Binding a methyltransferase type 11 domain: one minibinder, substitution by substitution

How does a small helical protein hold on to a surface rich in tryptophan? The target here is a methyltransferase type 11 domain-containing protein from Actinomycetota, and the binder is a 90-residue minibinder. Every structure, gain, loss and neutral effect described below is a computational estimate, not a measurement.

Target sequence: MVMIDIGGGTIPAAGCINLDPHHGQGEWRRKIQDGIPMPDNSVVAVRASHVMEHVPSGDERLFVMNEVYRVLISGGTFEIIVPCVGANGKLIEGWWAYADPTHVSFWYYPESWLYFCDGPFKPNADYGMKIWSALRDEDMELRMGWEARVVLRKP
Starting binder sequence: DEKKEELRKELEEAYEKTFKKNEKIALRYDDEYDREVEEIAKNVKDPVEQARLEKELWERLKKKAIKLFRKEFKKYMKEKKEIIERFKKQ

Computed backbone of the complex, before any changes:
């Protein structure tokens, strides 16, 4: 059973292969934008904690979302943990996302995930994205400082 | 184990301290935005001009607030590093 921690740093999640441009081993020493060195449908779980806000939105985010989808088995999970912002334009709903000058993109809670998932927000147009299972309330958590933890599931 | 739990508690305390400070800053600037939007509405009747001024106001206030958030975030990162270094020496 293969589990991957994207950007796991010096102390990756227990039981995970660390895909990290500085701390990965061998072919795992790479950016997530360079792809995951695994075959289709071979991975049970992927985690990205404080990584996805460093992936530019648009084509790069789409690539990463599709690449994780590609390697996951059916029913496999992608856990994303990021500081996020609220849709209402209030600083109280996103000060952490704004505070770190290294953040290159924003995740809006929960809409930024919903566009990738089955349900009423699923885009009609072919944007080239793979569609994850509908988000369940138990797979979503909004923590202190507007840190979101969201688990996506591959159908 | 007990040492990992103590590390987690100290990191959480440092985080919560910064959270409280930046929460106050965020609320202050959100309130200032609301007050200045009200003043724009009193003095500007053209809805297009109102929207433009509100956007400019938001960007200006956001920039000021972000400077303060970053100052506090830098302090937090220093404290976090010191906590981790202490625990690594155990």
């Amino acid at each position: 059973m293969v589990m991957i921690d994207i950007g796991g740093g010096t102390i990756p999640a227990a039981g995970c292969i660390n895909l990290d441009p500085h701390h990965g081993q061998g072919e795992w020493r790479r950016k997530i934008q360079d792809g995951i060195p695994m075959p289709d449908n071979s991975v049970v779980a992927v985690r990205a904690s404080h990584v996805m806000e460093h992936v530019p939105s648009g084509d790069e985010r789409l690539f990463v979302m599709n690449e994780v989808y590609r390697v996951l088995i059916s029913g496999g999970t992608f856990e994303i943990i990021v500081p996020c912002v609220g849709a209402n334009g209030k600083l109280i709903e996103g000060w952490w996302a704004y505070a770190d000058p290294t953040h290159v993109s924003f995740w809006y809670y929960p809409e930024s995930w919903l566009y990738f998932c089955d349900g009423p927000f699923k885009p009609n147009a072919d944007y080239g994205m793979k569609i994850w299972s509908a988000l369940r309330d138990e797979d979503m958590e909004l923590r202190m400082g507007w840190e979101a933890r969201v688990v996506l599931r591959k159908p | 184990d007990e040492k990992k739990e103590e590390l987690r508690k100290e990191l959480e305390e440092a985080y919560e301290k910064t959270f409280k400070k930046n929460e106050k800053i965020a609320l202050r600037y959100d309130d200032e935005y609301d007050r200045e939007v009200e003043e724009i509405a009193k003095n500007v009747k053209d809805p297009v001009e109102q929207a433009r001024l509100e956007k400019e106001l938001w960007e200006r206030l956001k920039k000021k607030a972000i400077k303060l958030f970053r100052k506090e975030f830098k302090k937090y990162m220093k404290e976090k590093k010191e906590i981790i270094e202490r625990f690594k020496k155990q």

In the starting model, two binder helices lie against a target helix carrying Trp95, Trp96, Tyr98 and Ala99, and against the loops beside it. On the binder's first helix, Tyr15, Glu16 and Phe19 meet target Met144, while Asn22 touches Trp95. Further along, Glu23, Ala26 and Leu27 cover Ile92, Asp30 reaches the loop at Lys90 to Ile92, and Asp34 forms a salt bridge with Lys90. The second helix adds Trp58 over Gly89 and Leu91, Ile66 on Tyr98, Phe69 on Leu91, Trp95 and Ala99, Arg70 on Ala99 and Pro101, and Phe73 on Trp96 and Asp100. This design is the first parent; each mutant is compared with the parent of its moment.

What happens if an acid facing a loop becomes a greasy chain? The substitution is D30M. Asp30 lies against target Lys90 and Leu91, and its side chain hydrogen-bonds to the backbone of Leu91 and Ile92.
Result: D30M is predicted to be severely damaging, and the parent stays. The model finds no reliable placement for the mutant, so there are no new contacts to read. Methionine has neither charge nor hydrogen-bonding oxygens, which probably leaves the loop backbone unsatisfied.

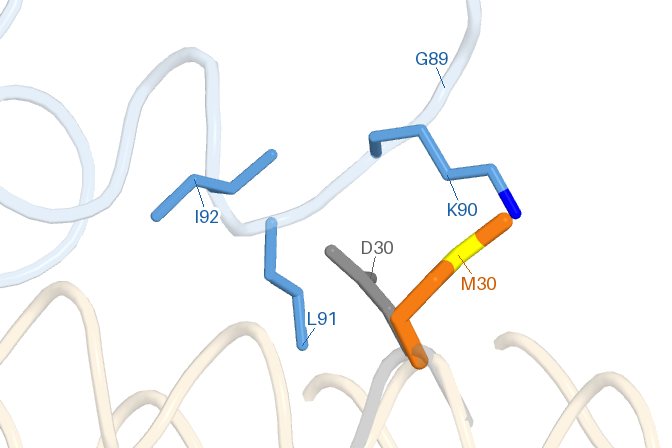
D30M on the binder, laid onto the earlier pose, near target Gly89, Lys90, Leu91 and Ile92; old side chain gray, new one orange, target residues blue. In every panel, a dashed line is a polar contact in that particular model; the text follows the consensus of the predictions, so the two can differ.

Does a negative charge matter beside a methionine? In E16Q, the residue replaced is Glu16, which rests on target Met144.
Result: E16Q is predicted to be neutral, and the parent is kept. Gln16 only grazes Met144, and neighboring Tyr15 loses its packing there too. Met144 is uncharged, so removing the charge probably costs little.

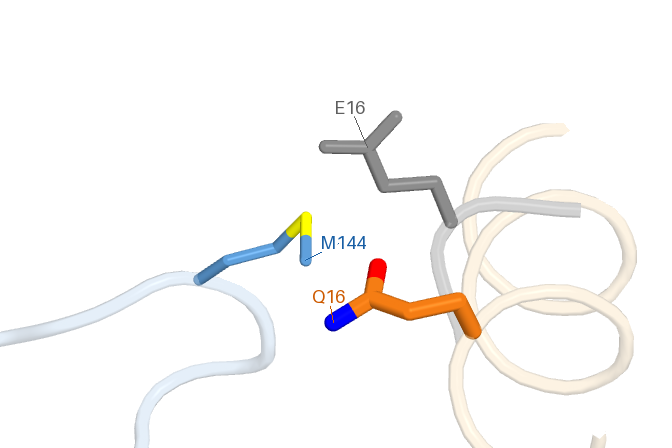
E16Q on the binder, beside target Met144.

If the acid at 30 is kept but lengthened, does the loop still accept it? This mutant pairs D30E with K62R. Asp30 makes the loop contacts already described; Lys62, on the second helix, only brushes target Leu91.
Result: the pair ranks far worse, so the parent is unchanged. Neither new side chain can be placed with confidence. Glutamate keeps the charge but is longer, so the fit at 30 may depend on length as well; the pairing with K62R leaves that unproven.

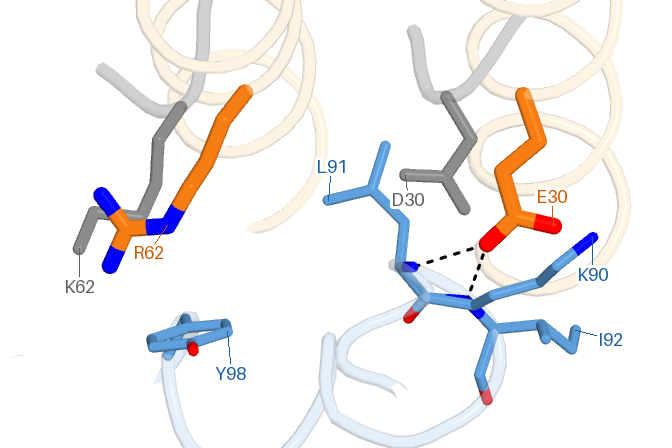
D30E and K62R on the binder, with target Lys90, Leu91, Ile92 and Tyr98.

Can the interface take more bulk on one helix and less charge on the other? The substitutions are N22Y and R70I. Asn22 touches target Trp95; Arg70 lies on Ala99 and Pro101.
Result: this mutant is strongly disfavored by the calculation, and it is not carried forward. No trustworthy pose emerges. Tyrosine is much larger than asparagine and isoleucine lacks arginine's charge, so either change could be responsible.

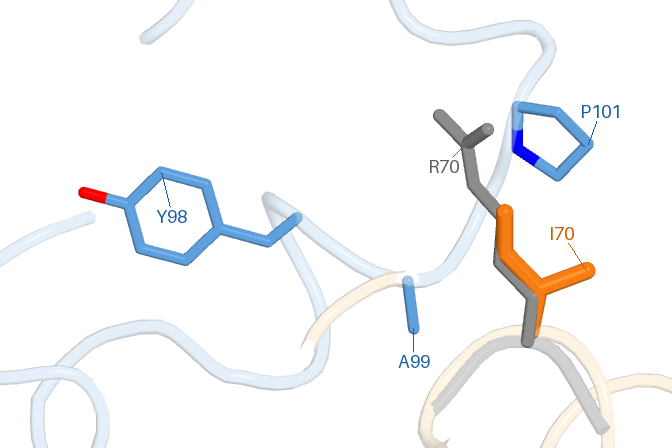
R70I on the binder, near target Tyr98, Ala99 and Pro101.

What if two neighbors at the Met144 edge change at once? Here Y15M joins E16Q. Tyr15 packs against target Trp96 and Met144 and its side chain hydrogen-bonds to the backbone of Met144; Glu16 touches Met144.
Result: the double mutant is predicted to be tolerated, ranking about level with the parent, which remains. Met15 and Gln16 both lose lasting contact with the target. Elsewhere, Phe19 gains Trp146, Phe73 gains Pro101, and the Arg70 side chain hydrogen-bonds to the backbone of Tyr98. These gains may offset the losses.

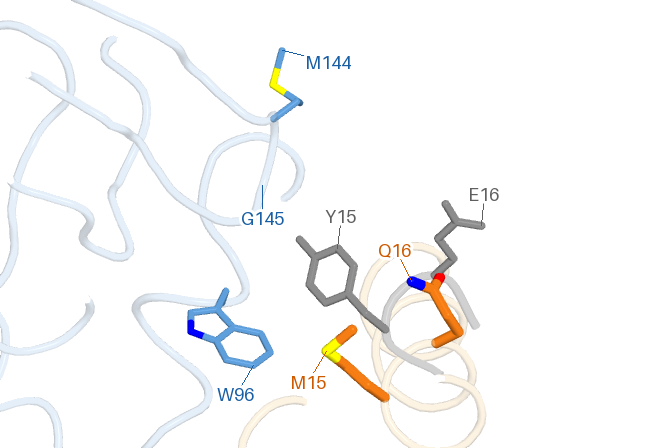
Y15M and E16Q on the binder, near target Trp96, Met144 and Gly145.

Would an oily residue suit the Ile92 patch better than an acid? E23M is tried together with R70I. Glu23 packs on target Ile92, and Arg70 on Ala99 and Pro101.
Result: the pair is expected to reduce affinity greatly, and the parent holds. Once more the model gives no dependable pose. Both substitutions remove a charged side chain, but which one does the harm cannot be told.

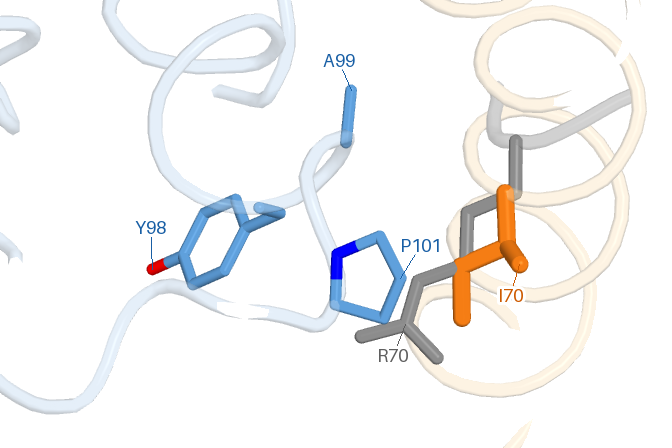
R70I on the binder, near target Tyr98, Ala99 and Pro101.

Can a positive charge replace an aromatic ring beside tryptophan? The substitution is F19R. Phe19 sits on target Trp95, Met144 and Gly145.
Result: F19R is predicted to be advantageous and becomes the new parent. Arg19 covers the same three residues. Tyr15 shifts to Trp95, giving up its packing and hydrogen bond at Met144, Glu16 leaves Met144, and the Arg70 side chain now hydrogen-bonds to the backbone of Tyr98. Arginine is long enough to keep the contacts, and its positive charge can sit favorably by an aromatic ring, a likely part of the gain.

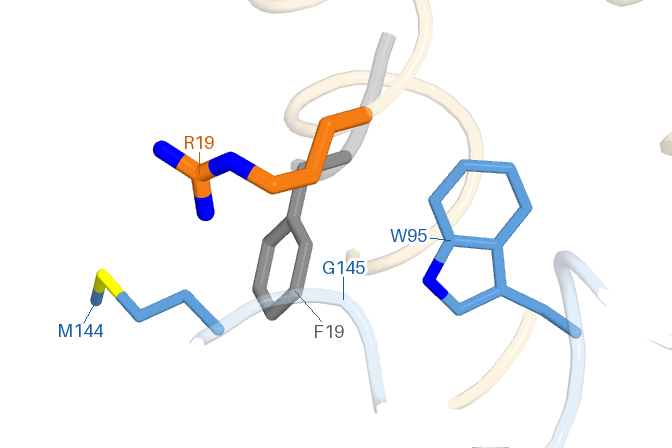
F19R on the binder, with target Trp95, Met144 and Gly145.

How much does the middle of the second helix rely on its ring? In F69S, the residue lost is Phe69, which packs on target Leu91, Trp95 and Ala99.
Result: F69S is predicted to be highly deleterious, and the F19R parent stays. No convincing pose is found. Serine is small and polar, so it probably leaves a gap among nonpolar neighbors.

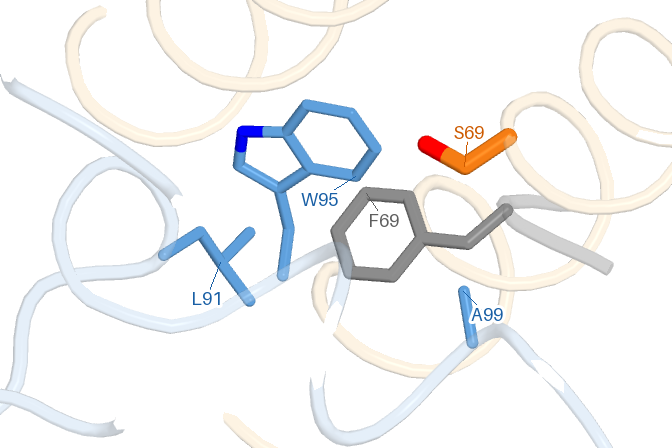
F69S on the binder, near target Leu91, Trp95 and Ala99.

Then is a branched, oily chain enough at 69? F69L comes with Y33I. Phe69 touches Leu91, Trp95 and Ala99; Tyr33 has no lasting target contact.
Result: the double mutant ranks better and becomes the parent. Leu69 keeps Trp95 and Ala99 but not Leu91, and Ile33 still touches nothing steadily. Arg19 loses Gly145, and Trp58 loses Lys90 and Leu91. The contacts do not explain the improvement, and it cannot be assigned to either substitution.

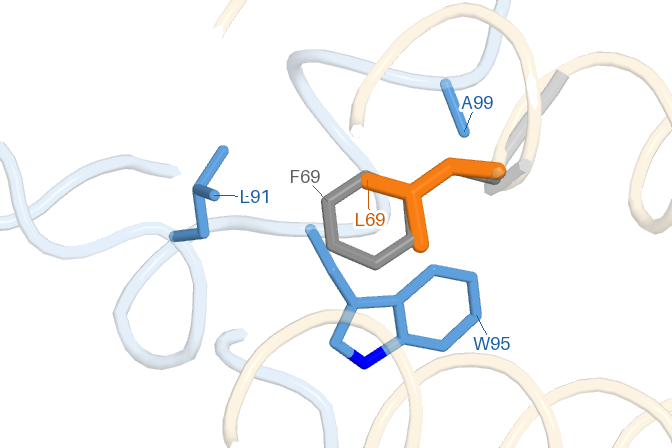
F69L on the binder, with target Leu91, Trp95 and Ala99.

What does a proline do where the acid meets the loop? The mutant combines D30P with L7F. Asp30 still holds the backbone of target Leu91 and Ile92 and packs on Lys90 and Leu91; Leu7 lightly touches Ile11.
Result: the combination is predicted to be very damaging, and the parent is retained. The model cannot settle the complex. Proline removes the acid and tends to disrupt helices, a plausible cause, though L7F is not separately tested.

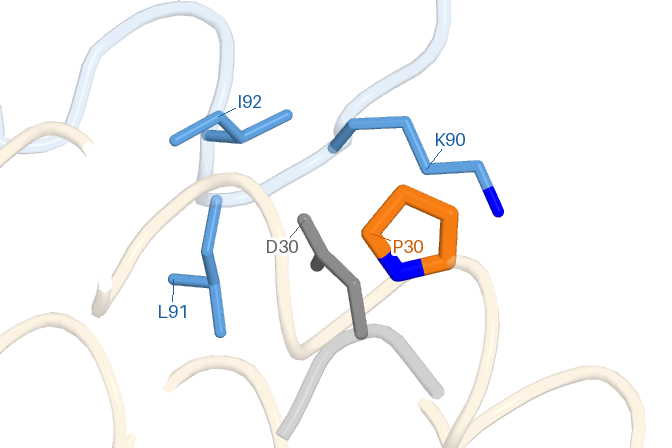
D30P on the binder, laid onto the earlier pose, near target Lys90, Leu91 and Ile92.

Does a lysine with no steady partner matter? The substitution is K4N, near the start of the first helix, where Lys4 has no lasting target contact.
Result: K4N is neutral by prediction, and the parent stays. Asn4 makes no steady contact either, so there is probably little at this spot to lose.

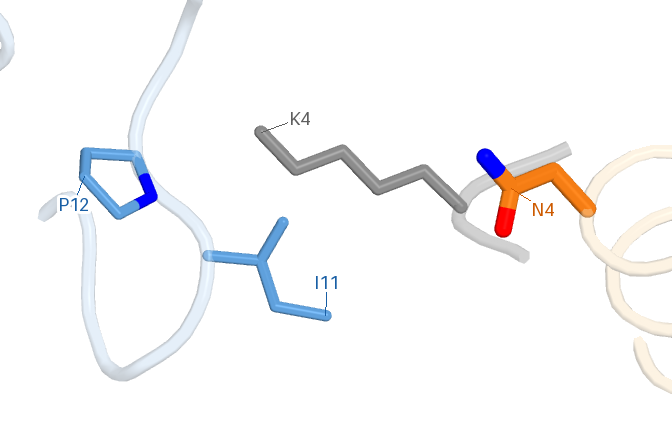
K4N on the binder, near target Ile11 and Pro12.

Trp95 is aromatic, so would a ring at 22 please it? N22F is made alone. Asn22 packs on Trp95.
Result: N22F is heavily disfavored by the calculation, and the parent is unchanged. Phe22 does reach Trp95 and also Ala99, and Phe73 gains Pro101. But Arg19 loses Met144 and Leu69 loses Trp95. The larger ring probably crowds its neighbors.

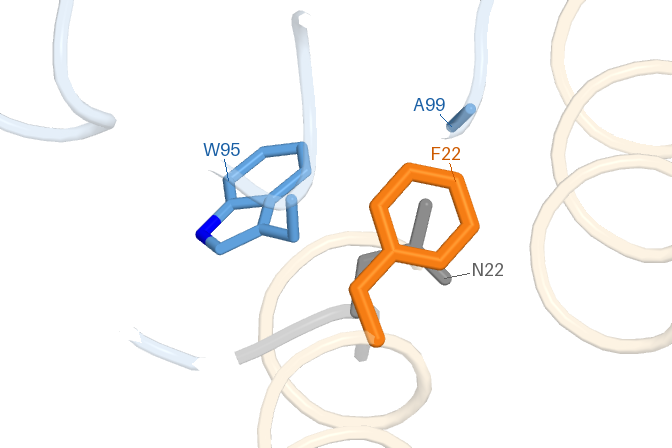
N22F on the binder, with target Trp95 and Ala99.

Do two phenylalanines suit the tryptophan surface? The substitutions are Y15F and L69F, the second restoring the ring the starting design had. Tyr15 packs on target Trp95 and Trp96; Leu69 on Trp95 and Ala99.
Result: the pair is predicted to be beneficial and is carried forward as the parent. Phe15 keeps both tryptophans, and Phe69 regains Leu91 alongside Trp95 and Ala99. The larger ring at 69 may help by covering more nonpolar surface, but the two effects are not separated.

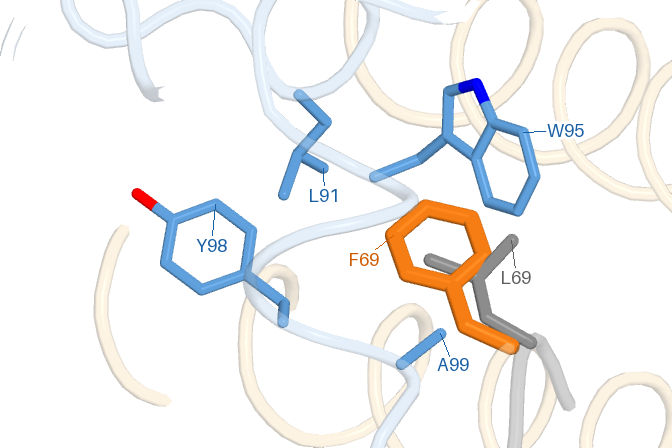
L69F on the binder, near target Leu91, Trp95, Tyr98 and Ala99.

Is there room for a still larger ring further along? The substitution is F73W. Phe73 packs on target Trp96, Ala99 and Asp100.
Result: F73W is expected to enhance affinity, and it becomes the parent. Trp73 holds all three contacts and adds Trp95, while Lys4 loses a contact with Ile11. The wider aromatic surface is the likely benefit.

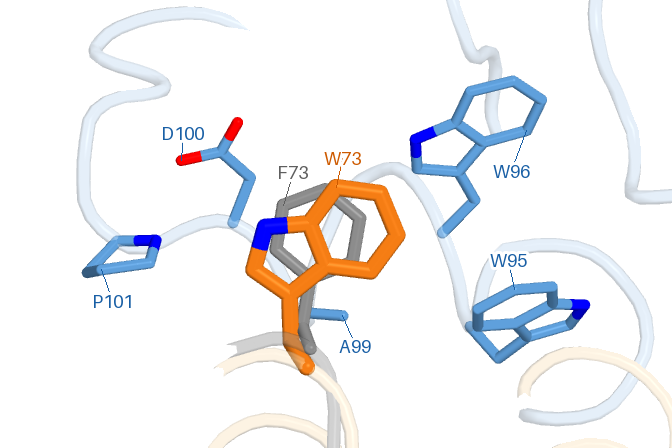
F73W on the binder, with target Trp95, Trp96, Ala99, Asp100 and Pro101.

Can the far end of the first helix do without its oily residue and its charge? L27Q is paired with D34N. Leu27 packs on target Ile92, and Asp34 forms the salt bridge with Lys90.
Result: the double mutant ranks worse, so the F73W parent stands. Gln27 hardly meets Ile92, and Asn34 has no steady contact. Arg19 gains Trp146, and Glu23 gains a hydrogen bond to it, apparently not enough to compensate. Losing nonpolar contact and a charge pair together is the probable cause.

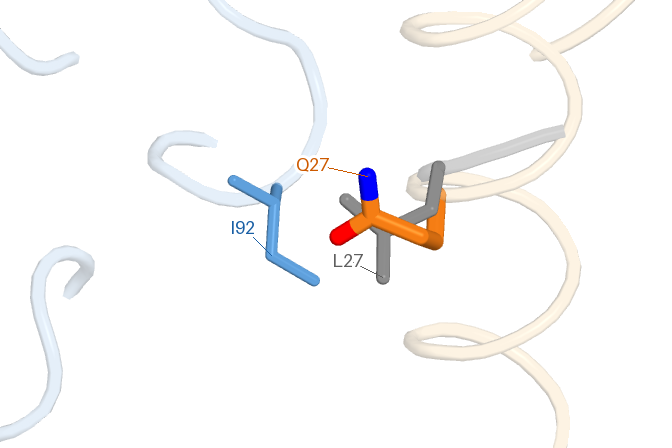
L27Q on the binder, near target Ile92.

The best design overall is therefore the F73W mutant. It differs from the start by Y15F, F19R, Y33I and F73W, with Phe69 back in place, and it is predicted to be far better than the starting design, with a confidently modelled interface.

Final binder sequence: DEKKEELRKELEEAFEKTRKKNEKIALRYDDEIDREVEEIAKNVKDPVEQARLEKELWERLKKKAIKLFRKEWKKYMKEKKEIIERFKKQ

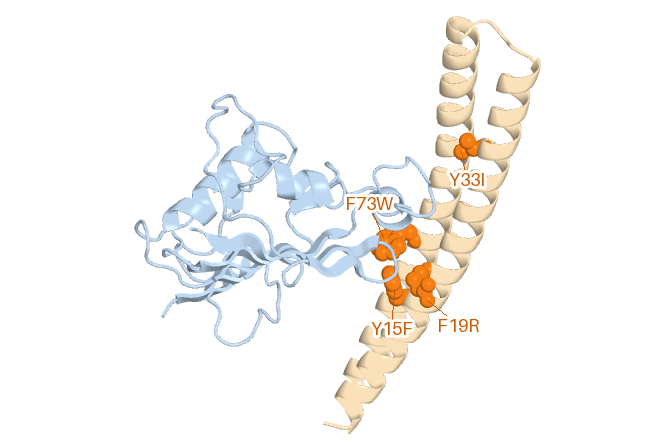
The whole final complex, target pale blue and binder pale orange, with the side chains that differ from the start as orange spheres.

What does this target want from a binder? The predictions favor broad, nonpolar cover over Trp95, Trp96 and Ala99. Position 73 favors tryptophan over phenylalanine. Position 69 needs a large nonpolar side chain: serine fails alone, while leucine and phenylalanine both appear in improved mutants. Phenylalanine at 15 belongs to the best design, but its own share is unknown, and an earlier loss of the aromatic there, paired with E16Q, was neutral.

Polar residues matter too. Position 30 favors aspartate facing the Leu91 and Ile92 backbone: methionine fails alone, and glutamate and proline fail in pairs. Arginine suits 19, beside Trp95. Position 22 favors compact asparagine; phenylalanine fails alone, and tyrosine fails in a pair. It seems prudent to keep Arg70, Glu23, Leu27 and Asp34, though each was changed only in combination. Positions 4 and 16 look permissive to the substitutions tried.

What to avoid, then, is extra bulk at 22, a small polar residue at 69, and any loss of the aspartate at 30.